# Mutating a nanobody against an archaeal AsnC/Lrp domain

The target is an archaeal transcription regulator AsnC/Lrp ligand binding domain-containing protein.

Target sequence: MRRGLDVFVGVVSDEKAPTAEVAARIMQVKGVERVYELTGNFDIMVQASSDSASALNGVIENIRACEGVVSSTTYLVLEAHENR

Starting nanobody, numbered sequentially rather than by an antibody scheme: QVQLQESGGGLVQAGGSLRLSCAASGRTSSIHGMGWFRQAPGKEREFVATVLLKYGLTVYADFVKGRFTLSRDNAKNMVYLQMNSLKPEDTAVYYCGASNRVILSTDREEYDYWGQGTQVTVSS

Predicted structure:
Amino acid sequence: MRRGLDVFVGVVSDEKAPTAEVAARIMQVKGVERVYELTGNFDIMVQASSDSASALNGVIENIRACEGVVSSTTYLVLEAHENR
Amino acid sequence: QVQLQESGGGLVQAGGSLRLSCAASGRTSSIHGMGWFRQAPGKEREFVATVLLKYGLTVYADFVKGRFTLSRDNAKNMVYLQMNSLKPEDTAVYYCGASNRVILSTDREEYDYWGQGTQVTVSS
């Protein structure tokens, strides 16, 4: 289905910003497909994709630039395995 | 066991350029992410630019605004930071960091290995 590169981006958000508002800003970034609010070390996990590594750099940078994002850590998806 | 050695720092006038280098040695096959952080006097160490070595994914701090370019030479286990249009506020000790995890992060806590740092001083 997808013909590009996939990443998950773990986001630590500003304590003073409602996490849902930060998530809503991230949802507006081109290339973002899903946004999850999490327990644990990250406040938000972002699922995003793009057609190339250079375009993906842009998506990652735009997520980091959202108001309320303190830091980001990106995991490149190498292989997906599904039950069906 | 990985060692990182920075070089290329020095004194430069505002508007000038410097190129920093970071050489990795030791168990370099275990290194997947590398990059640059900096620390000015009285400030916390802050993110500058990092890369996933195999895949070329990069991220830059907002203050870079296209002035710095991170590049890599995987065959030599080197990363470089080309710093153009330098400003006095770029004055800091620049540290090379590396991670044995396949991650691209702006958080210094995700990097396991650090060099000794190289001083960059930009005079007005």
């Amino acid at each position: 289905m997808r013909r590009g590169l996939d990443v998950f981006v773990g986001v630590v958000s500003d304590e003073k910003a409602p996490t849902a508002e930060v998530a809503a800003r991230i949802m507006q970034v081109k290339g973002v497909e899903r946004v999850y609010e999490l327990t644990g070390n990250f406040d938000i996990m972002v699922q995003a994709s793009s057609d190339s590594a250079s375009a993906l750099n842009g998506v990652i940078e735009n997520i980091r630039a959202c108001e309320g994002v303190v830091s980001s850590t990106t995991y490149l998806v190498l292989e997906a395995h599904e039950n069906r | 066991q990985v060692q990182l050695q920075e070089s290329g720092g020095g004194l430069v006038q505002a508007g000038g350029s410097l190129r920093l280098s970071c050489a990795a040695s030791g168990r370099t096959s275990s290194i997947h992410g590398m990059g640059w952080f900096r620390q000015a006097p009285g400030k916390e160490r802050e993110f500058v630019a990092t890369v996933l070595l195999k895949y070329g994914l990069t991220v830059y701090a907002d203050f870079v605004k296209g002035r710095f370019t991170l590049s890599r030479d995987n065959a030599k286990n080197m990363v470089y930071l080309q710093m153009n249009s330098l400003k006095p506020e770029d004055t800091a000790v620049y540290y090379c960091g590396a991670s044995n995890r396949v991650i691209l992060s702006t958080d210094r806590e995700e990097y396991d290995y650090w060099g000794q740092g190289t001083q960059v001083t930009v005079s007005s």

All structures and outcomes here are predicted rather than measured, and real binding may differ.

## 1. S105R

Nanobody S105, in CDR3, lies against T73 on a target strand and hydrogen-bonds to both T73 and the backbone of S72. Arginine here is predicted to impair binding. The model cannot place this candidate reliably, probably because a long side chain does not fit where the small hydroxyl sat. S105 stays.

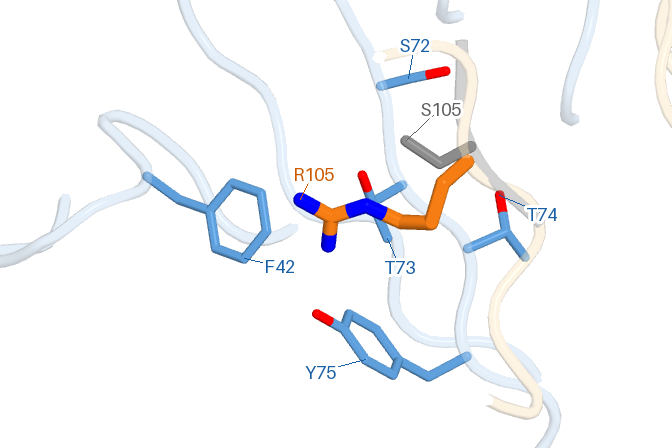
S105R laid onto the earlier pose near target S72, T73 and Y75, with the old side chain gray, the new one orange and target residues blue. Throughout, dashed lines are the polar contacts of just the one model drawn; the text follows the consensus of the predictions, so the two can differ.

## 2. Y55F

In CDR2, Y55 rests on target L76 and L78. Removing its hydroxyl is predicted to be neutral. Phenylalanine touches the same leucines, which suggests that the ring provides the useful contact. The working design keeps tyrosine.

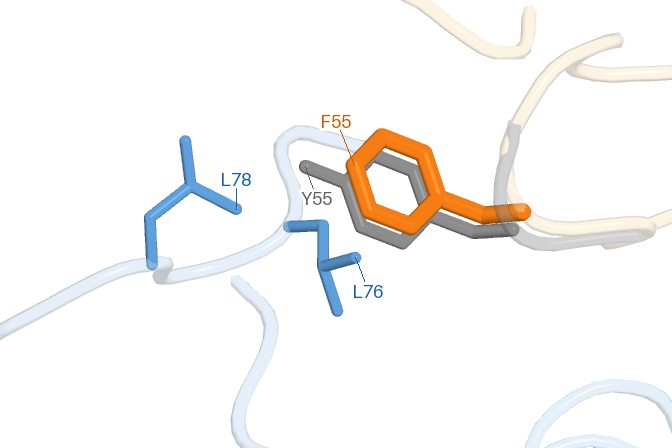
Y55F beside target L76 and L78.

## 3. T58N

T58 in CDR2 hydrogen-bonds through both backbone and side chain to N57 on a target helix. With asparagine, the modelled interface improves. The side-chain bond disappears, but the backbone bond holds and nanobody G56 now also bonds to target N57 through its backbone. Replacing the branched threonine may let the loop settle more favorably against the helix. T58N enters the working design.

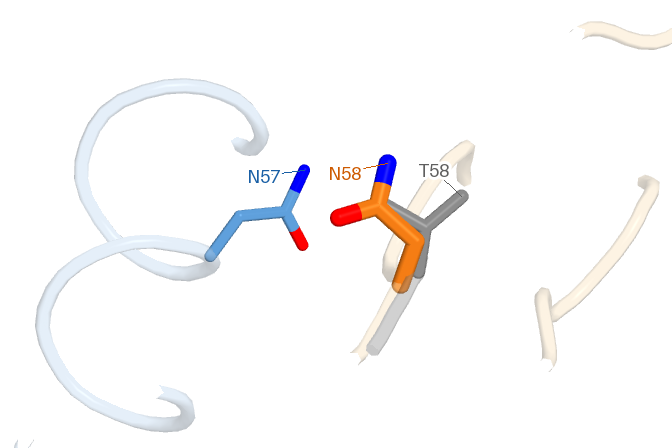
T58N beside target N57.

## 4. T106V

T106 in CDR3 touches target R64 and forms a backbone-to-backbone hydrogen bond with target S72, while its hydroxyl also bonds to that backbone. The valine candidate is predicted to bind worse. It keeps the main-chain pairing and touches target R64 and S71, but the hydroxyl bond is gone, as is a salt bridge between nanobody D62 and target R64. Since valine is shaped much like threonine, lost polarity is the likely cause. The mutation is dropped.

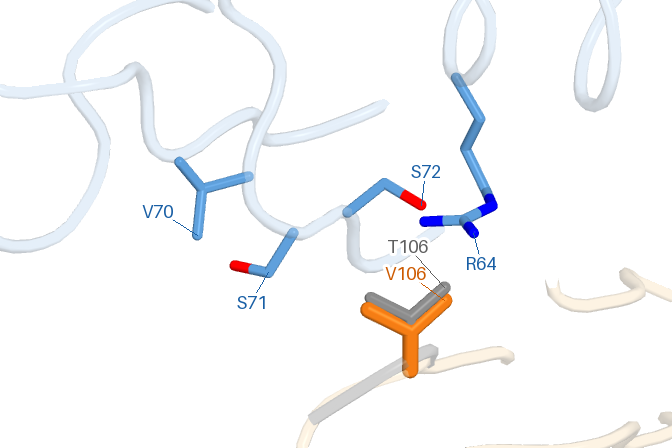
T106V among target R64, V70, S71 and S72.

## 5. T106D

The same threonine, bonded to target S72 and touching R64, now becomes aspartate. Computed binding goes up. D106 preserves the hydrogen bonds to the S72 backbone, lies against S71 and S72, and forms a salt bridge with R64, although nanobody V59 loses contact with target I60. A short acidic side chain seems to serve both the strand and the nearby positive charge. T106D is carried forward.

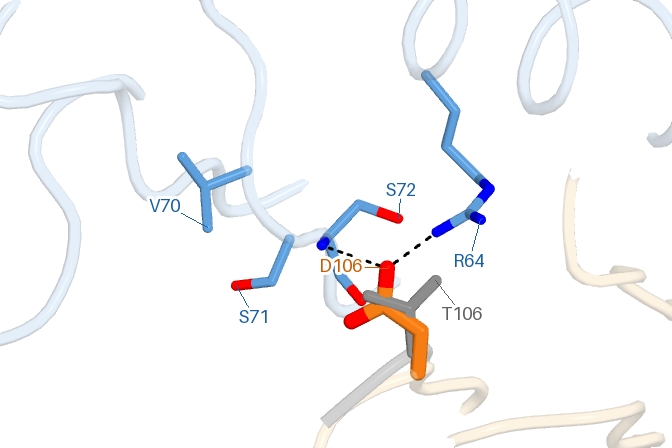
T106D among target R64, V70, S71 and S72.

## 6. I103P

I103 in CDR3 leans on target T73 and Y75. Proline is predicted to be strongly deleterious. No dependable binding arrangement emerges. Proline probably gives up hydrophobic contact and also constrains the backbone just before the stretch that pairs with the target strand. Isoleucine remains.

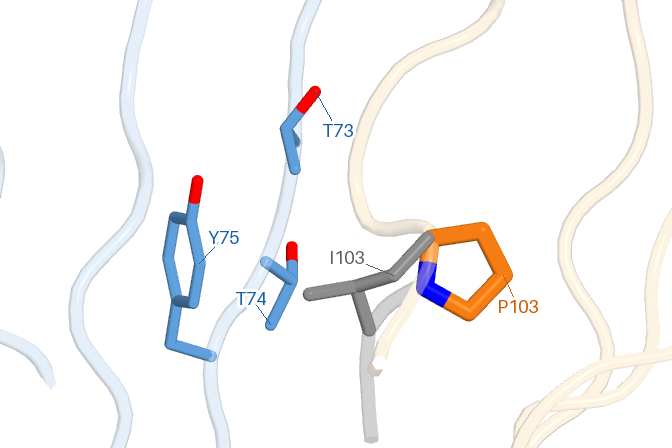
I103P laid onto the earlier pose near target T73, T74 and Y75.

## 7. Y55S

Serine replaces the CDR2 tyrosine that covers target L76 and L78. The modelled interface deteriorates. S55 only grazes target A53 and L76, and the bond from nanobody G56 to target N57 is lost. Together with the neutral Y55F, this suggests that the hydrophobic ring matters more than a hydroxyl. Y55 is retained.

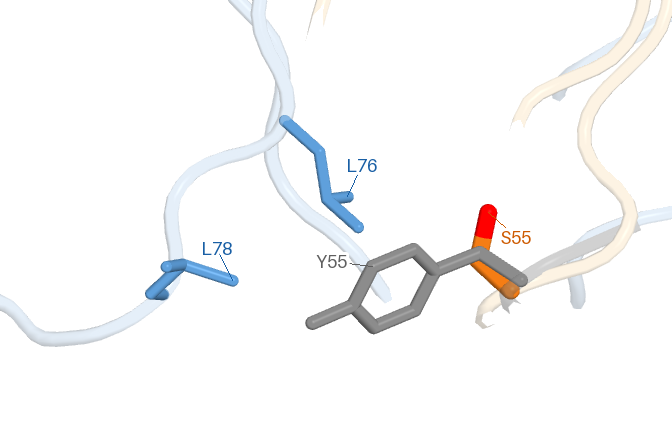
Y55S beside target L76 and L78.

## 8. E110M

E110 in CDR3 makes only a faint contact with target T73. Methionine is predicted to be beneficial. It reaches F42 in a target loop, where a flexible, nonpolar side chain is plausibly a better partner for the aromatic ring than a carboxylate. E110M joins the working design.

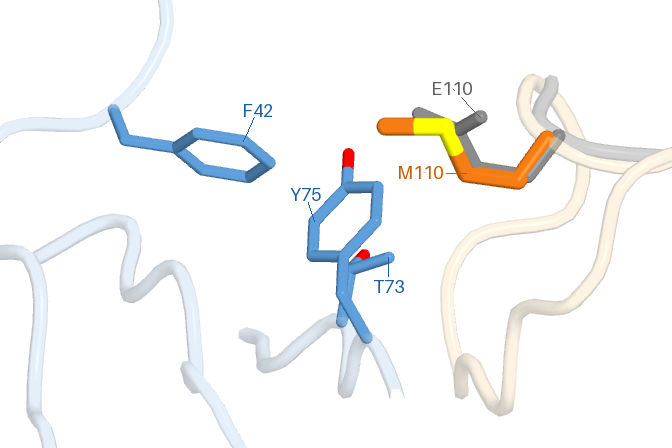
E110M near target F42, T73 and Y75.

## 9. K54G+S99I

Neither K54 in CDR2 nor S99 in CDR3 touches the target consistently. The double mutant is predicted to bind better. The new residues also lack a stable contact, but others shift: nanobody L52 and L57 gain packing against target L76, while Y55 leaves target L78 and L104 no longer packs against target T74. An indirect effect on loop shape is plausible, though neither mutation can be credited alone. Both are kept.

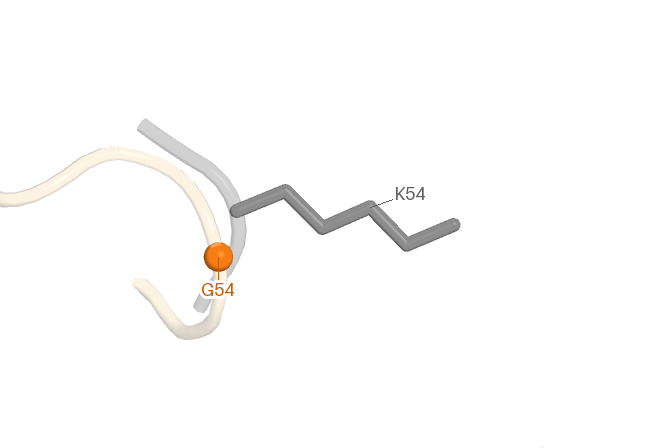
K54G, with no target residue close enough to be drawn.

## 10. L104S

In the working design, L104 of CDR3 contacts the target through a backbone-to-backbone hydrogen bond with T74. With serine, computed binding goes down sharply. The candidate has no reliable docking position. Serine could make the same backbone bond, so the contacts do not explain this, although leucine's bulk may support the loop. L104 stays.

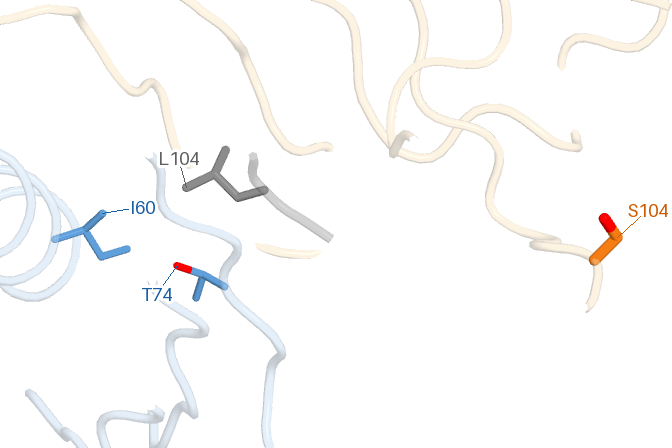
L104S laid onto the earlier pose near target I60 and T74.

## 11. M110F

M110 in CDR3 sits against target F42. The change to phenylalanine is predicted to be neutral. The ring touches target F42 and T73, while nanobody S105 loses its bond to the target S72 backbone. Gain and loss may cancel, and either hydrophobic residue appears to suit F42. Methionine is retained.

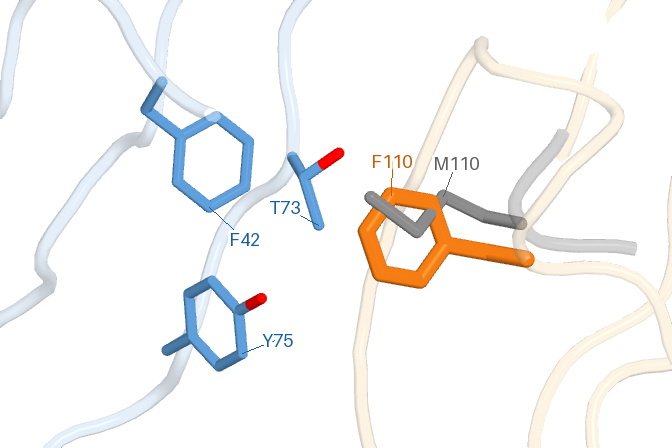
M110F near target F42, T73 and Y75.

## 12. L104N+D106S

In CDR3, L104 pairs with the backbone of target T74, while D106 bonds to target S72, touches S71 and forms the salt bridge with R64. Changing both is predicted to impair binding severely. The model finds no convincing complex. Serine cannot make the salt bridge, and asparagine removes hydrophobic character where L104S was also unfavorable, but their shares cannot be separated. Neither is adopted.

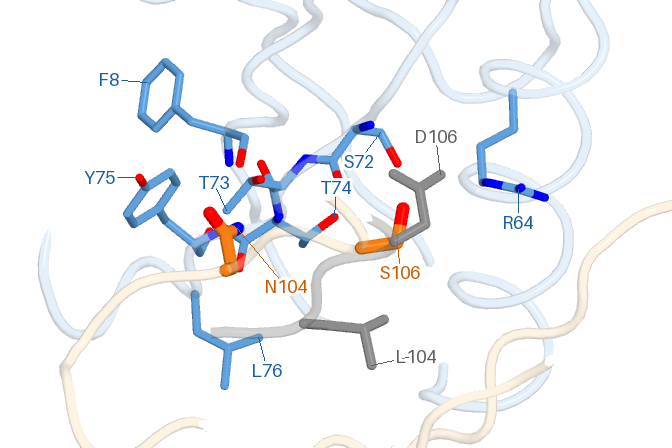
L104N+D106S laid onto the earlier pose near target R64 and the strand from S72 to L76.

## 13. D107G

D107 in CDR3 rests against target S71. The glycine candidate is predicted to bind much worse. Its placement on the target is uncertain. Losing such a modest contact hardly explains the size of the effect, but glycine may loosen the loop beside D106. Aspartate stays.

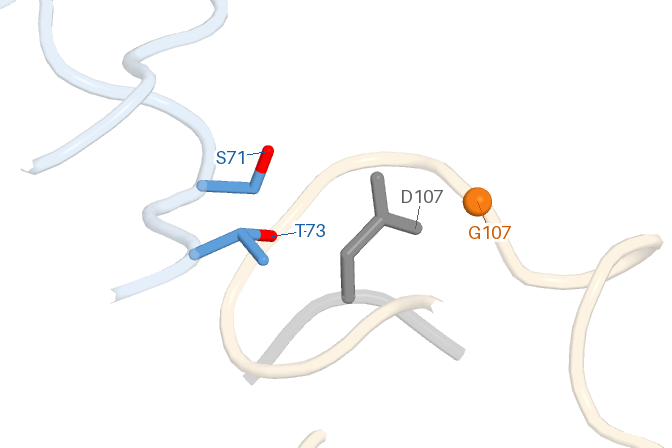
D107G laid onto the earlier pose near target S71 and T73.

## 14. N58H

N58 in CDR2 bonds to target N57 through its backbone. With histidine, computed binding is essentially unchanged. H58 keeps that bond and adds side-chain hydrogen bonding and packing with N57. Threonine also had a side-chain bond here, so such bonds seem to add little at this position. The working design keeps asparagine.

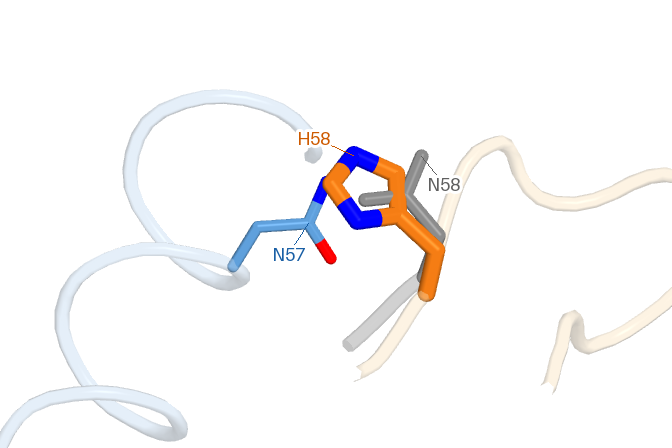
N58H beside target N57.

## 15. S105I

Isoleucine replaces the CDR3 serine that hydrogen-bonds to target T73 and the S72 backbone. The mutation is predicted to be highly deleterious. As with arginine, no trustworthy binding mode results. Both replacements are larger and lack the hydroxyl, which points to a tight, polar site. S105 is kept.

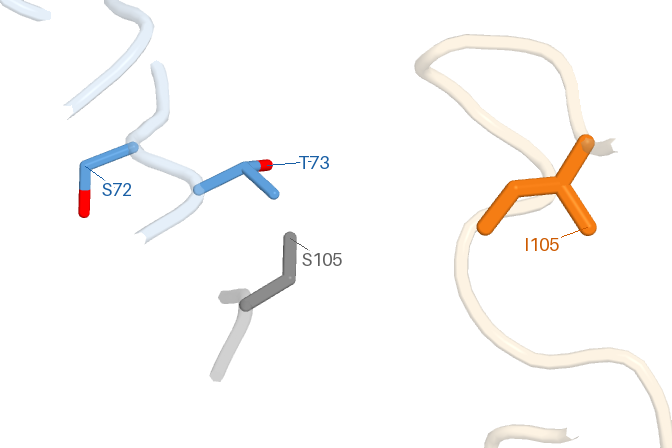
S105I laid onto the earlier pose near target S72 and T73.

## 16. L52F

L52 in CDR2 is in contact with target L76. With phenylalanine, the modelled interface deteriorates greatly. F52 still touches L76 and nanobody N58 gains a hydrogen bond to target N57, but nanobody L57 loses its packing against L76. The larger ring may crowd its neighbor out of this hydrophobic cluster. Leucine remains.

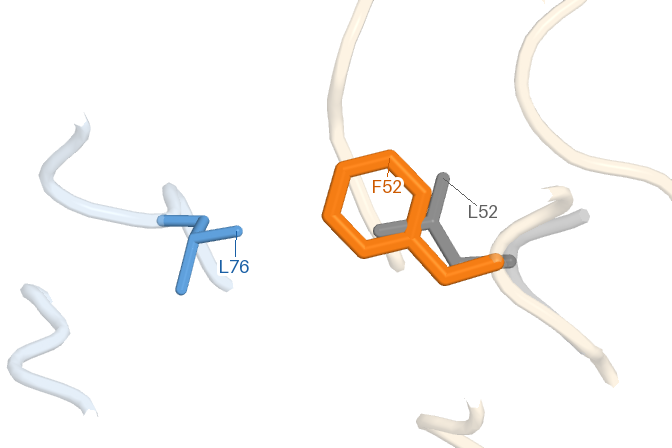
L52F beside target L76.

## The final design and what the target favors

The best design carries K54G+T58N+S99I+T106D+E110M. It has a confidently modelled interface and is predicted to bind far better than the starting nanobody.

Final sequence: QVQLQESGGGLVQAGGSLRLSCAASGRTSSIHGMGWFRQAPGKEREFVATVLLGYGLNVYADFVKGRFTLSRDNAKNMVYLQMNSLKPEDTAVYYCGAINRVILSDDREMYDYWGQGTQVTVSS

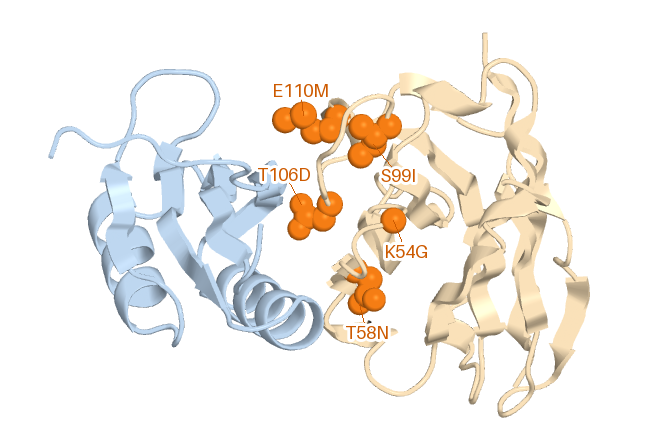
The final complex, with the target pale blue, the nanobody pale orange and side chains that differ from the start as orange spheres.

The predictions favor a CDR3 that pairs with the target strand, using the backbones of nanobody 104 and 106 to bond to target T74 and S72. Along this stretch they favor isoleucine at 103 against target T73 and Y75, leucine at 104, a small hydroxyl at 105, aspartate at 106 for target R64, and the original aspartate at 107. A hydrophobic residue at 110, either methionine or phenylalanine, extends the interface to target F42.

In CDR2, the predictions favor leucines at 52 and 57 and an aromatic ring at 55, all gathered on target L76. The backbones of nanobody 56 and 58 hold target N57, with asparagine or histidine suitable at 58. Glycine at 54 and CDR3 isoleucine at 99 are supported only as a pair.

The changes to avoid, according to the predictions, are proline at 103, small polar residues at 55 or 104, bulky residues at 105, a nonpolar residue such as valine at 106, glycine at 107 and a large ring at 52.